# Mutating a nanobody against 4-diphosphocytidyl-2C-methyl-D-erythritol synthase

The target was 4-diphosphocytidyl-2C-methyl-D-erythritol synthase from Cyanophyceae.

Target sequence: MKDIGLIILAAGKASRMGKPKQLLIYQGSSLISLAVKVGLNSICESVVVVLGAYAEIIKPEINNLPIQIIENPDWETGMSSSIRAGINSINQSNLNLDAVIIALADQPLISEAVFNQLISKYQDTKNKIIASAYDDVVGVPALFDKSIFSELMDIEGDRGAKALMRKYQDEVLTIPVAEAAIDIDTQDDYQKLLNA

Starting nanobody, numbered sequentially along the chain: EVQLVESGGGLVQPGGSLTLSCAASGSTIGNSLMAWYRQAPGKKRELVAEITANGYTRYMDSVKGRFTISRDNAKNSVYLQMNSLRAEDTAVYYCAAKRRVRNLGRQKHWGQGTLVTVSS

Predicted starting complex, target first:
């Protein structure tokens, strides 16, 4: 059986909502607290949270949980720097992980079952990349085998892991994850979440 | 500190069944990932089955469909139902509690083991 680490990316700034997106409340918890709790309920071996723009005010929400918090000072250069910070923390650990899942804090409908399904597919098929599919999109949450870690370290800019998934598109296995289509970018997105 | 005591091992014929039990004391296992490992003579200890606090299970390939892990948090106990036993299932079986540690993965706490022998 394989050991999988979870990396939750939460380094961005969300200025349009008047407060950090990670701190918006859904079902009585902040989005960051919910994402961490979902990760902790999964079969994942470890949970890493990458913070940036709002690290000082987000950290108290999760600081008492059994996770690793990474502060990325380079968050302004784009999501790729946060992915590198997360992978670098995994590479320096004693855990000898076989793969990582990259997930976002702004997808509040993602449950631990999604992470467990990604891991199950990874174990059954040995594909190097297992990704979420929704509508015509292939994206996160996605699992990357440790053979891909050096390439994750080399991505640049704001494209994140999508460029890598396009490079390997013939070898990416997907699972249907309709709930991954719902991410919180605007006040309207948040209002729709609350009214659902 | 949690203490784990396995029971239910013994001698069984090929095709037979056994139920292993793991009783925890010293702390609750309700929030722990619980697992069964086994170690055959001359081999490394290997993970057989896991169950999360909320009931998600996974199994090693060779035992899928034959073994079932379950938990009863009220009794602070974990079980392994072993059906269609084979000679290669002969091993010492260990219960483990896997608890998350800050800035680390999971720390394992082991029981003493129970011997399962599958022999005609």
């Amino acid at each position: 059986m394989k050991d999988i680490g979870l990396i939750i990316l939460a380094a961005g700034k969300a200025s349009r909502m008047g407060k950090p997106k990670q701190l918006l409340i859904y079902q009585g918890s902040s989005l960051i607290s919910l994402a961490v709790k979902v990760g902790l309920n999964s079969i994942c071996e470890s949970v890493v949270v990458v913070l940036g723009a709002y690290a000082e005010i987000i950290k108290p929400e999760i600081n008492n949980l059994p996770i690793q918090i990474i502060e990325n000072p380079d968050w302004e250069t784009g999501m790729s720097s946060s992915i590198r910070a997360g992978i670098n923390s995994i590479n320096q650990s004693n855990l000898n992980l076989d793969a990582v899942i990259i997930a976002l804090a702004d997808q509040p409908l993602i449950s631990e079952a999604v992470f467990n399904q990604l891991i199950s597919k990874y174990q059954d098929t040995k594909n190097k990349i297992i990704a979420s599919a929704y509508d015509d999109v292939v994206g996160v949450p996605a699992l990357f085998d440790k053979s891909i870690f050096s390439e994750l370290m080399d991505i640049e800019g704001d494209r994140g892991a999508k460029a890598l998934m396009r490079k390997y598109q013939d070898e990416v296995l997907t699972i249907p994850v309709a709930e991954a289509a719902i991410d919180i970018d605007t006040q309207d997105d948040y209002q729709k979440l609350l009214n659902a | 500190e949690v203490q784990l005591v396995e029971s239910g091992g013994g001698l069984v014929q090929p095709g037979g069944s056994l139920t292993l039990s793991c009783a925890a004391s010293g702390s609750t296992i309700g929030n722990s990932l619980m697992a069964w490992y086994r170690q055959a003579p001359g081999k490394k200890r290997e993970l057989v089955a896991e169950i999360t606090a909320n009931g998600y299970t996974r199994y090693m390939d060779s035992v899928k469909g034959r073994f079932t892990i379950s938990r009863d948090n009220a009794k602070n106990s974990v079980y392994l139902q072993m059906n269609s036993l084979r000679a290669e299932d002969t091993a010492v079986y260990y219960c483990a509690a896997k608890r998350r540690v800050r800035n680390l993965g999971r720390q394992k706490h082991w029981g003493q083991g129970t011997l399962v022998t599958v022999s005609s």

All structures and outcomes here were predicted by computation, and none was tested experimentally.

Mutant 1. The binder received Arg58Leu in CDR2 and Asn103Ser in CDR3. Arg58 had rested on target Met1 and Ile43 and hydrogen-bonded to Gln123 and the Lys2 backbone, while Asn103 had grazed target residues 67 to 69. Were the binder to take on both, the predicted result would be a large loss of binding. Leu58 kept the packing and Ser103 met target Gln68, but the arginine's hydrogen bonds vanished, a likely source of the loss.

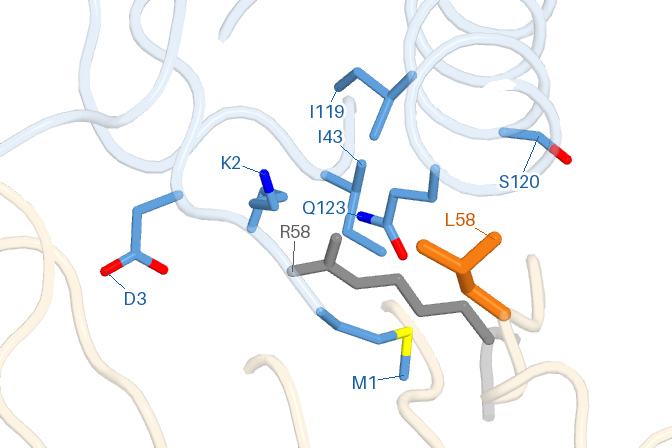
Arg58Leu, old side chain gray and new orange, with target residues including Met1, Lys2, Ile43 and Gln123 in blue. Only one of the repeated predictions is pictured each time, with dashes for its possible hydrogen bonds; some don't hold up in repeat predictions, and the text doesn't count them.

Mutant 2. Asn54Asp and Tyr56Trp altered CDR2, where Asn54 had hydrogen-bonded to target Glu112 and Tyr56 had lain against target Ile43 and Asn116. If both were made, the predictions suggested, binding would be compromised. Trp56 kept the same partners, whereas Asp54 set a negative charge beside Glu112, making repulsion the likelier cause.

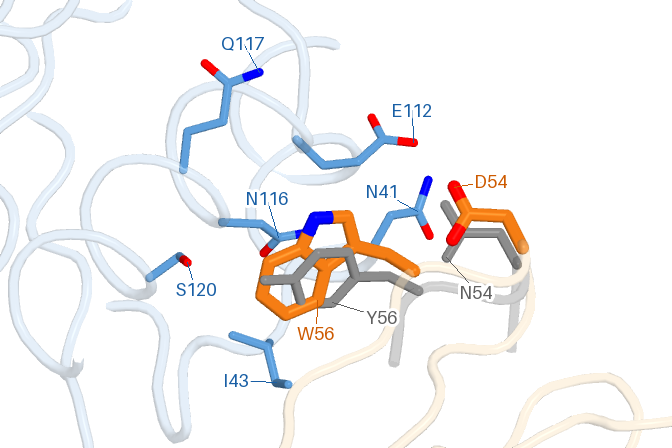
Tyr56Trp and Asn54Asp with target Ile43, Glu112 and Asn116.

Mutant 3. Thr28Ser changed a CDR1 residue with no lasting target contact, and Asn54Arg replaced the hydrogen-bond partner of target Glu112. When they were introduced, predicted binding improved, and this mutant replaced the starting design as the template. Ser28 stayed off the target, while Arg54 touched target Asn41 and formed a salt bridge with Glu112. Charge pairing may have helped in this setting, though neither mutation was tried alone.

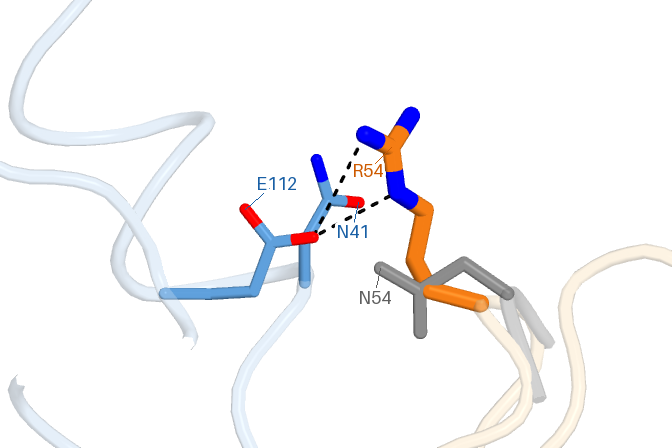
Asn54Arg with target Asn41 and Glu112.

Mutant 4. Arg54Gly removed that bridging side chain, and Arg106Phe replaced a CDR3 arginine that had hydrogen-bonded to the target backbone at Ser42 and Cys44 and paired with Glu45. Modelled binding strength seemed far lower than for the template. Gly54 made no stable contact, Phe106 merely leaned on Glu45, and binder Thr52 left target Ile43. Losing polar anchors in both loops probably explained the drop.

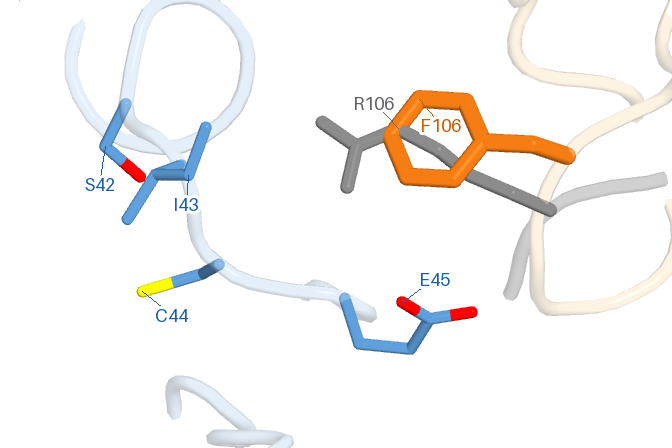
Arg106Phe with target Ser42, Cys44 and Glu45.

Mutant 5. Thr52Pro changed a CDR2 residue lying against target Ile43, and Arg106His changed the arginine holding target Ser42, Cys44 and Glu45. So altered, the binder was predicted to bind far less readily. It could not be placed reliably on the target, so its new contacts remained unknown. Proline may have distorted CDR2, or histidine may have lacked arginine's reach.

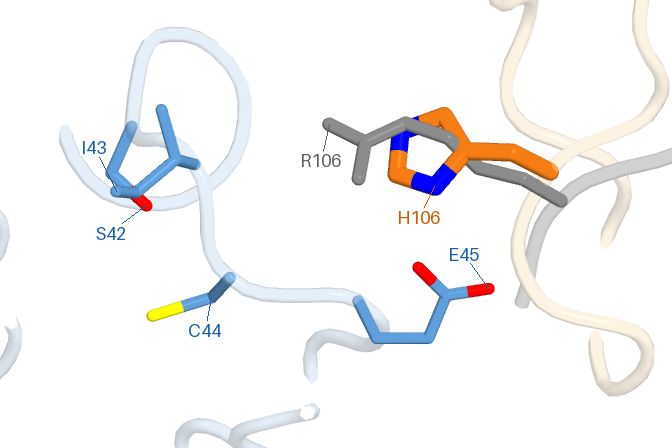
Arg106His with target residues Ser42 to Glu45.

Mutant 6. Arg54Asp reversed the charge facing target Glu112, and Tyr56His replaced a ring that had touched target Ile43 and Asn116 and hydrogen-bonded to the latter's backbone. Applied to the template, the pair strongly disfavored predicted binding. His56 touched only Asn116, and binder Leu33 and Glu50 also lost Ile43. Repulsion between Asp54 and Glu112 plausibly compounded the poorer hydrophobic packing.

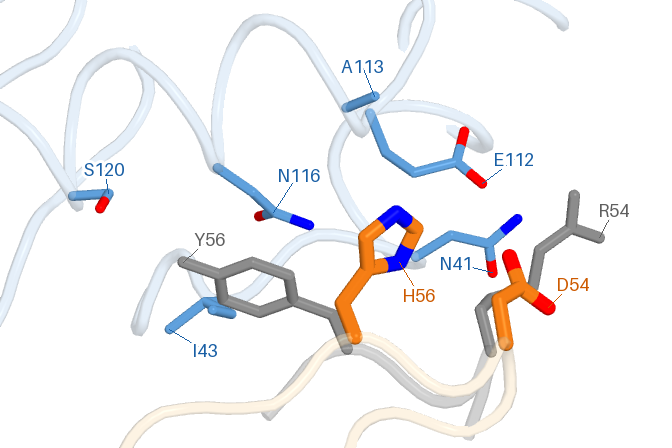
Tyr56His and Arg54Asp with target Ile43, Glu112 and Asn116.

Mutant 7. Leu104Trp and Gly105Thr enlarged CDR3 residues that had only brushed target Leu95 and, for the glycine, Glu45 and Ser46. Were the template to adopt them, a large loss of binding would be expected. Trp104 reached target Ile67 and Gln68, and Thr105 settled on Leu95, but binder Arg100 and Arg106 lost hydrogen bonds to target Ser42 and Glu45, respectively. The added bulk may have displaced the loop.

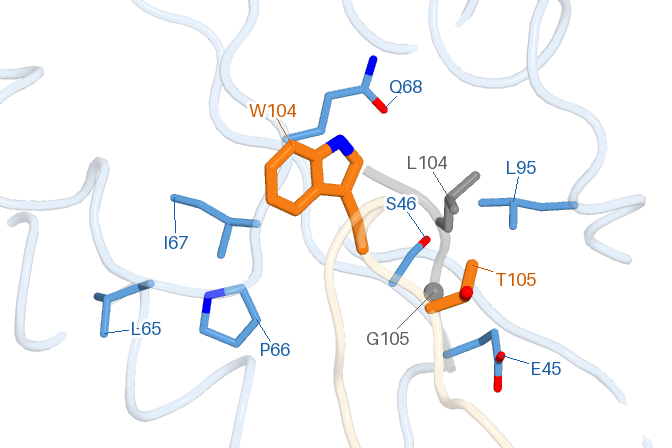
Leu104Trp and Gly105Thr with target Glu45, Ile67, Gln68 and Leu95.

Mutant 8. Ser32Ile changed a CDR1 residue without a steady partner, and Tyr56Phe removed the hydroxyl from the ring on target Ile43 and Asn116. If both were made, binding would probably be improved according to the prediction, so they entered the template. Ile32 stayed off the target. Phe56 kept the packing without the hydrogen bond to Asn116, and binder Arg106 lost its salt bridge to target Glu45. These contacts did not explain the gain.

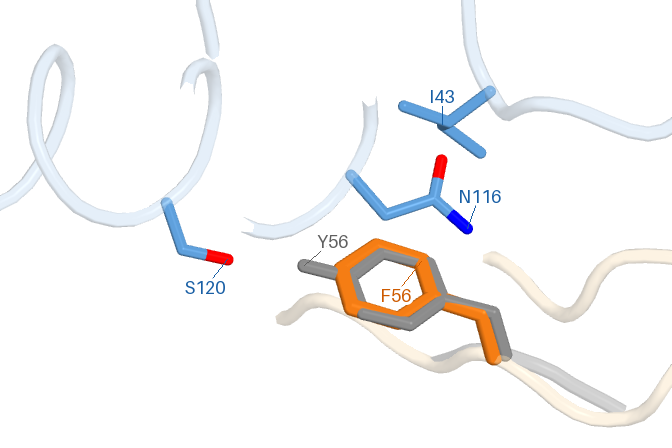
Tyr56Phe with target Ile43, Asn116 and Ser120.

Mutant 9. Arg100Phe and Lys108Arg both lay in CDR3. Arg100 had hydrogen-bonded to the target backbone at Leu40, Ser42, Cys44 and Glu45 and rested on Leu40 and Pro66; Lys108 had held no lasting contact. When the pair was introduced, computed binding improved, and both were carried forward. Phe100 nestled against target Leu40, Glu45, Ser46, Val47 and Pro66, and Arg108 formed a salt bridge with Glu45. The backbone of binder Tyr59 also bonded to target Gln123. The ring's fit to a largely nonpolar patch, the new bridge, or both may have outweighed the lost bonds.

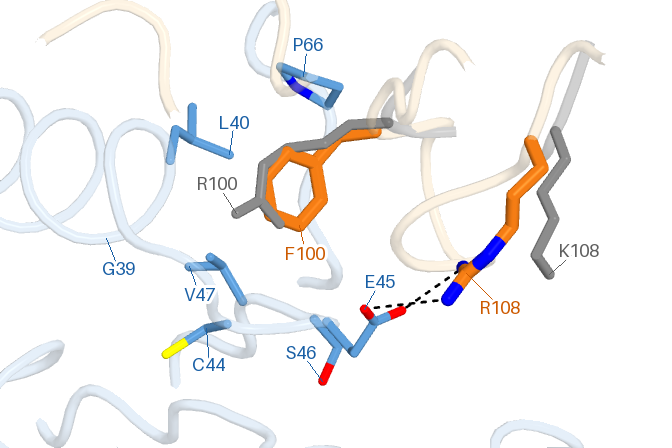
Arg100Phe and Lys108Arg with target Leu40, Glu45, Val47 and Pro66.

Mutant 10. Arg54Asn replaced the salt-bridge partner of target Glu112, and Arg99Lys changed a CDR3 residue with no stable contact. Predicted binding strength seemed level with the template, which was kept. Lys99 stayed unengaged, and Asn54 hydrogen-bonded to Glu112, apparently an adequate substitute here.

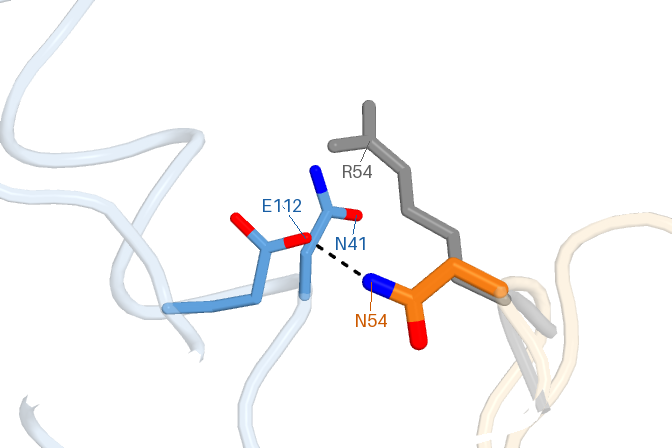
Arg54Asn with target Asn41 and Glu112.

Mutant 11. Ser28Thr, off the interface, and Arg54Asn, opposite target Glu112, together undid mutant 3. Carrying both, the binder was predicted to bind about as before, and the template stood. Thr28 found no partner, and Asn54 again hydrogen-bonded to Glu112. The earlier advantage therefore seemed to depend on the surrounding sequence.

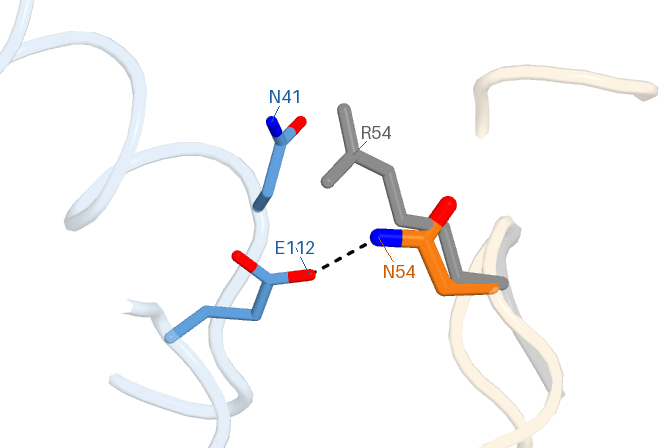
Arg54Asn beside target Asn41 and Glu112.

Mutant 12. Ile32Ser restored another noncontacting CDR1 residue, while Arg54Asn again removed the bridge to target Glu112. Applied to the template, they were roughly neutral for modelled binding and were not retained. Asn54 bonded to Glu112, and Ser32 stayed clear. Isoleucine thus appeared dispensable, hinting without proof that Phe56 had mattered more in mutant 8.

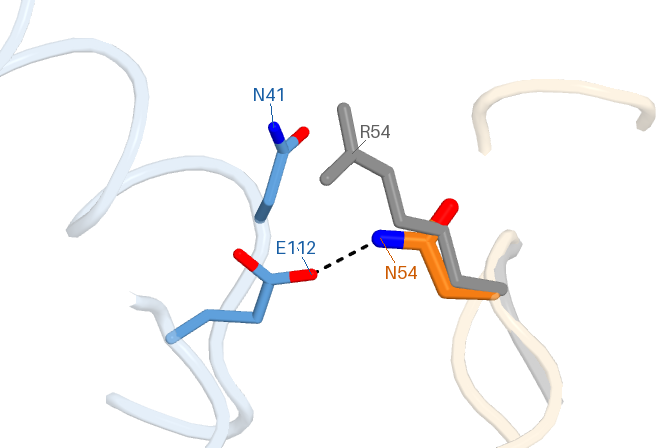
Arg54Asn near target Asn41 and Glu112.

Mutant 13. Arg58Phe replaced the arginine engaging target Met1, Lys2, Ile43 and Gln123, and Gly105Arg replaced the glycine skimming target Glu45, Ser46 and Leu95. Were the binder to take these on, the computed result would be a steep loss of binding. Arg105 gained salt bridges to target Asp3 and Glu45, but Phe58 packed without hydrogen bonds. Binder Tyr59, Phe100 and Arg102 lost their links to target Gln123, Val47 and Asn63, respectively. The new charge pairs apparently could not offset this disruption.

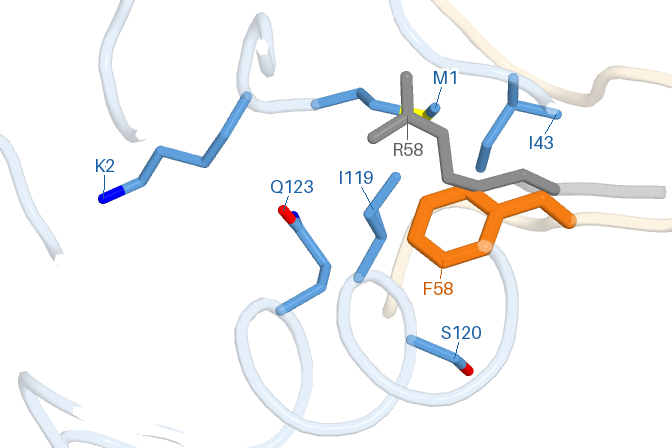
Arg58Phe with target Met1, Ile43, Ser120 and Gln123.

Mutant 14. Gly30Ala altered a CDR1 position without lasting contact, and Leu104Gln altered one that only grazed target Leu95. If both were made, predicted binding would be essentially untouched, so the template stayed. Ala30 found no partner and Gln104 still only grazed Leu95, suggesting that these peripheral sites tolerated modest changes.

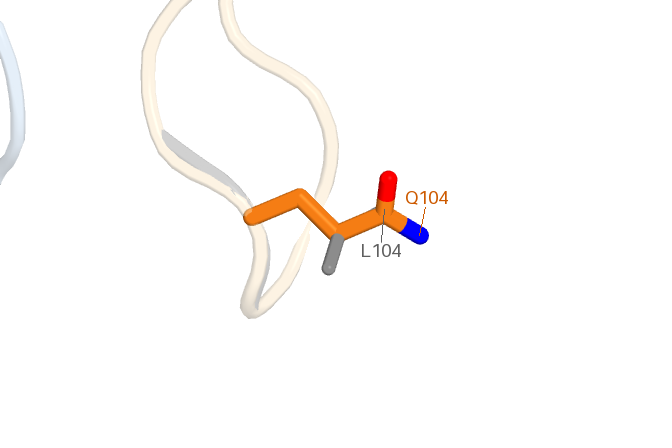
Leu104Gln, with no target residue near enough to be drawn.

Mutant 15. Phe56Met removed the ring on target Ile43 and Asn116, and Phe100Val removed the one spanning the target patch around Leu40, Val47 and Pro66. When they were introduced into the template, predicted binding weakened sharply. Met56 traded Ile43 for target Ala113, and Val100 reached only Leu40 and Pro66. Hydrogen bonds from CDR3 to the target backbone also rearranged. Both replacements were hydrophobic, so the loss may have reflected the missing breadth of the rings.

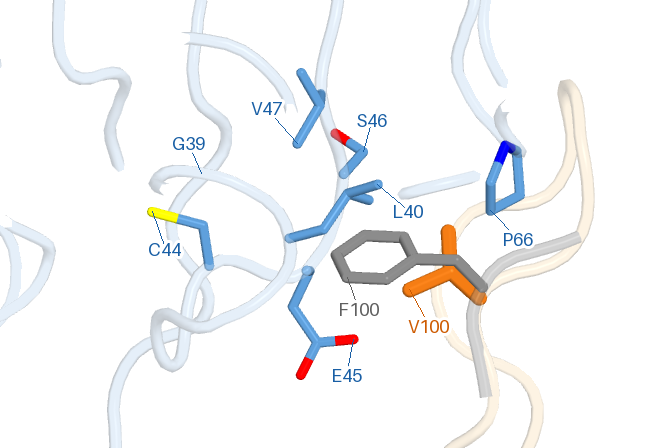
Phe100Val with target Leu40, Val47 and Pro66.

Mutant 16. Arg102Ser and Arg108Tyr replaced CDR3 arginines that had, respectively, hydrogen-bonded to the target's Asn63 backbone and formed a salt bridge with its Glu45. Computed binding strength seemed lower than for the template. Ser102 scarcely reached target Pro66 and Ile67, and Tyr108 offered Glu45 an uncharged hydrogen bond. Binder Phe100 lost target Val47, and binder Asn103 lost its backbone bond to Ile67. Reduced reach and positive charge probably loosened the loop.

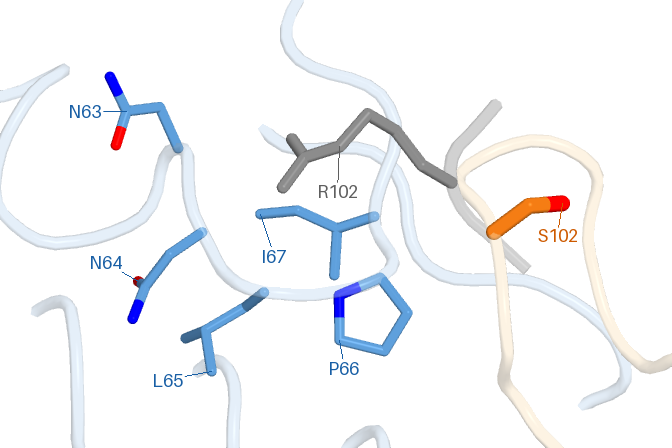
Arg102Ser with target Asn63, Pro66 and Ile67.

Mutant 17. Arg58Glu reversed the charge of the residue contacting target Met1, Lys2, Ile43 and Gln123, while Lys98Arg changed a CDR3 salt-bridge partner of target Glu45. With both in place, the binder was expected to bind much less readily. Arg98 preserved its bridge. Glu58 hydrogen-bonded to target Ser120 and Gln123 but gave up the packing and the Lys2 bond, making it the likelier cause.

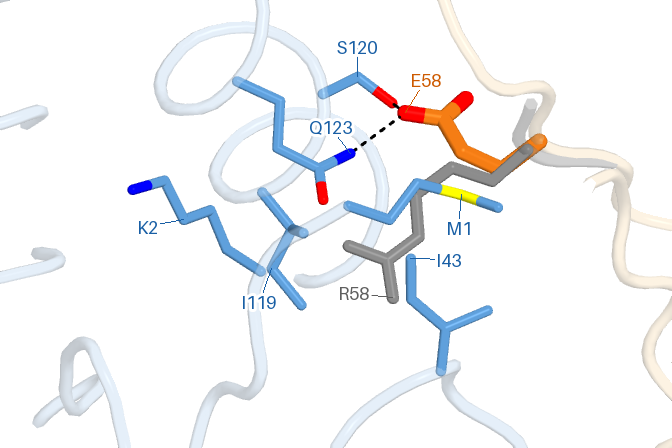
Arg58Glu with target Met1, Lys2, Ser120 and Gln123.

The best design overall was mutant 9, carrying Thr28Ser, Ser32Ile, Asn54Arg, Tyr56Phe, Arg100Phe and Lys108Arg. Its interface was modelled with confidence, and its predicted binding was far better than that of the starting nanobody.

Final sequence: EVQLVESGGGLVQPGGSLTLSCAASGSSIGNILMAWYRQAPGKKRELVAEITARGFTRYMDSVKGRFTISRDNAKNSVYLQMNSLRAEDTAVYYCAAKRFVRNLGRQRHWGQGTLVTVSS

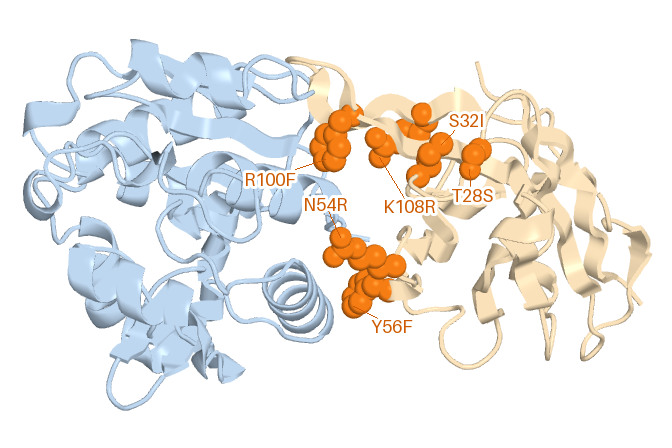
The whole final complex, target pale blue and binder pale orange, with side chains that differ from the start as orange spheres.

The predictions favored aromatic packing flanked by long, positively charged side chains. Phenylalanine suited binder position 56, against target Ile43 and Asn116, and position 100, against target Leu40, Val47 and Pro66. Binder Arg58 combined packing on target Met1 and Ile43 with hydrogen bonds to Lys2 and Gln123, while binder Arg106 held the target backbone around Ser42 and Cys44. Every mutant replacing either arginine fared far worse, although each carried a second mutation.

The favored design also met target Glu45 with Lys98 and Arg108, and reached the target's Asn63 backbone with Arg102. Opposite target Glu112, either arginine or asparagine served at binder position 54 in the final template. The predictions argued against mutants with acids at binder positions 54 or 58, nonaromatic hydrophobic replacements for the phenylalanines, or a larger residue in place of Gly105, where new contacts came with the loss of established ones.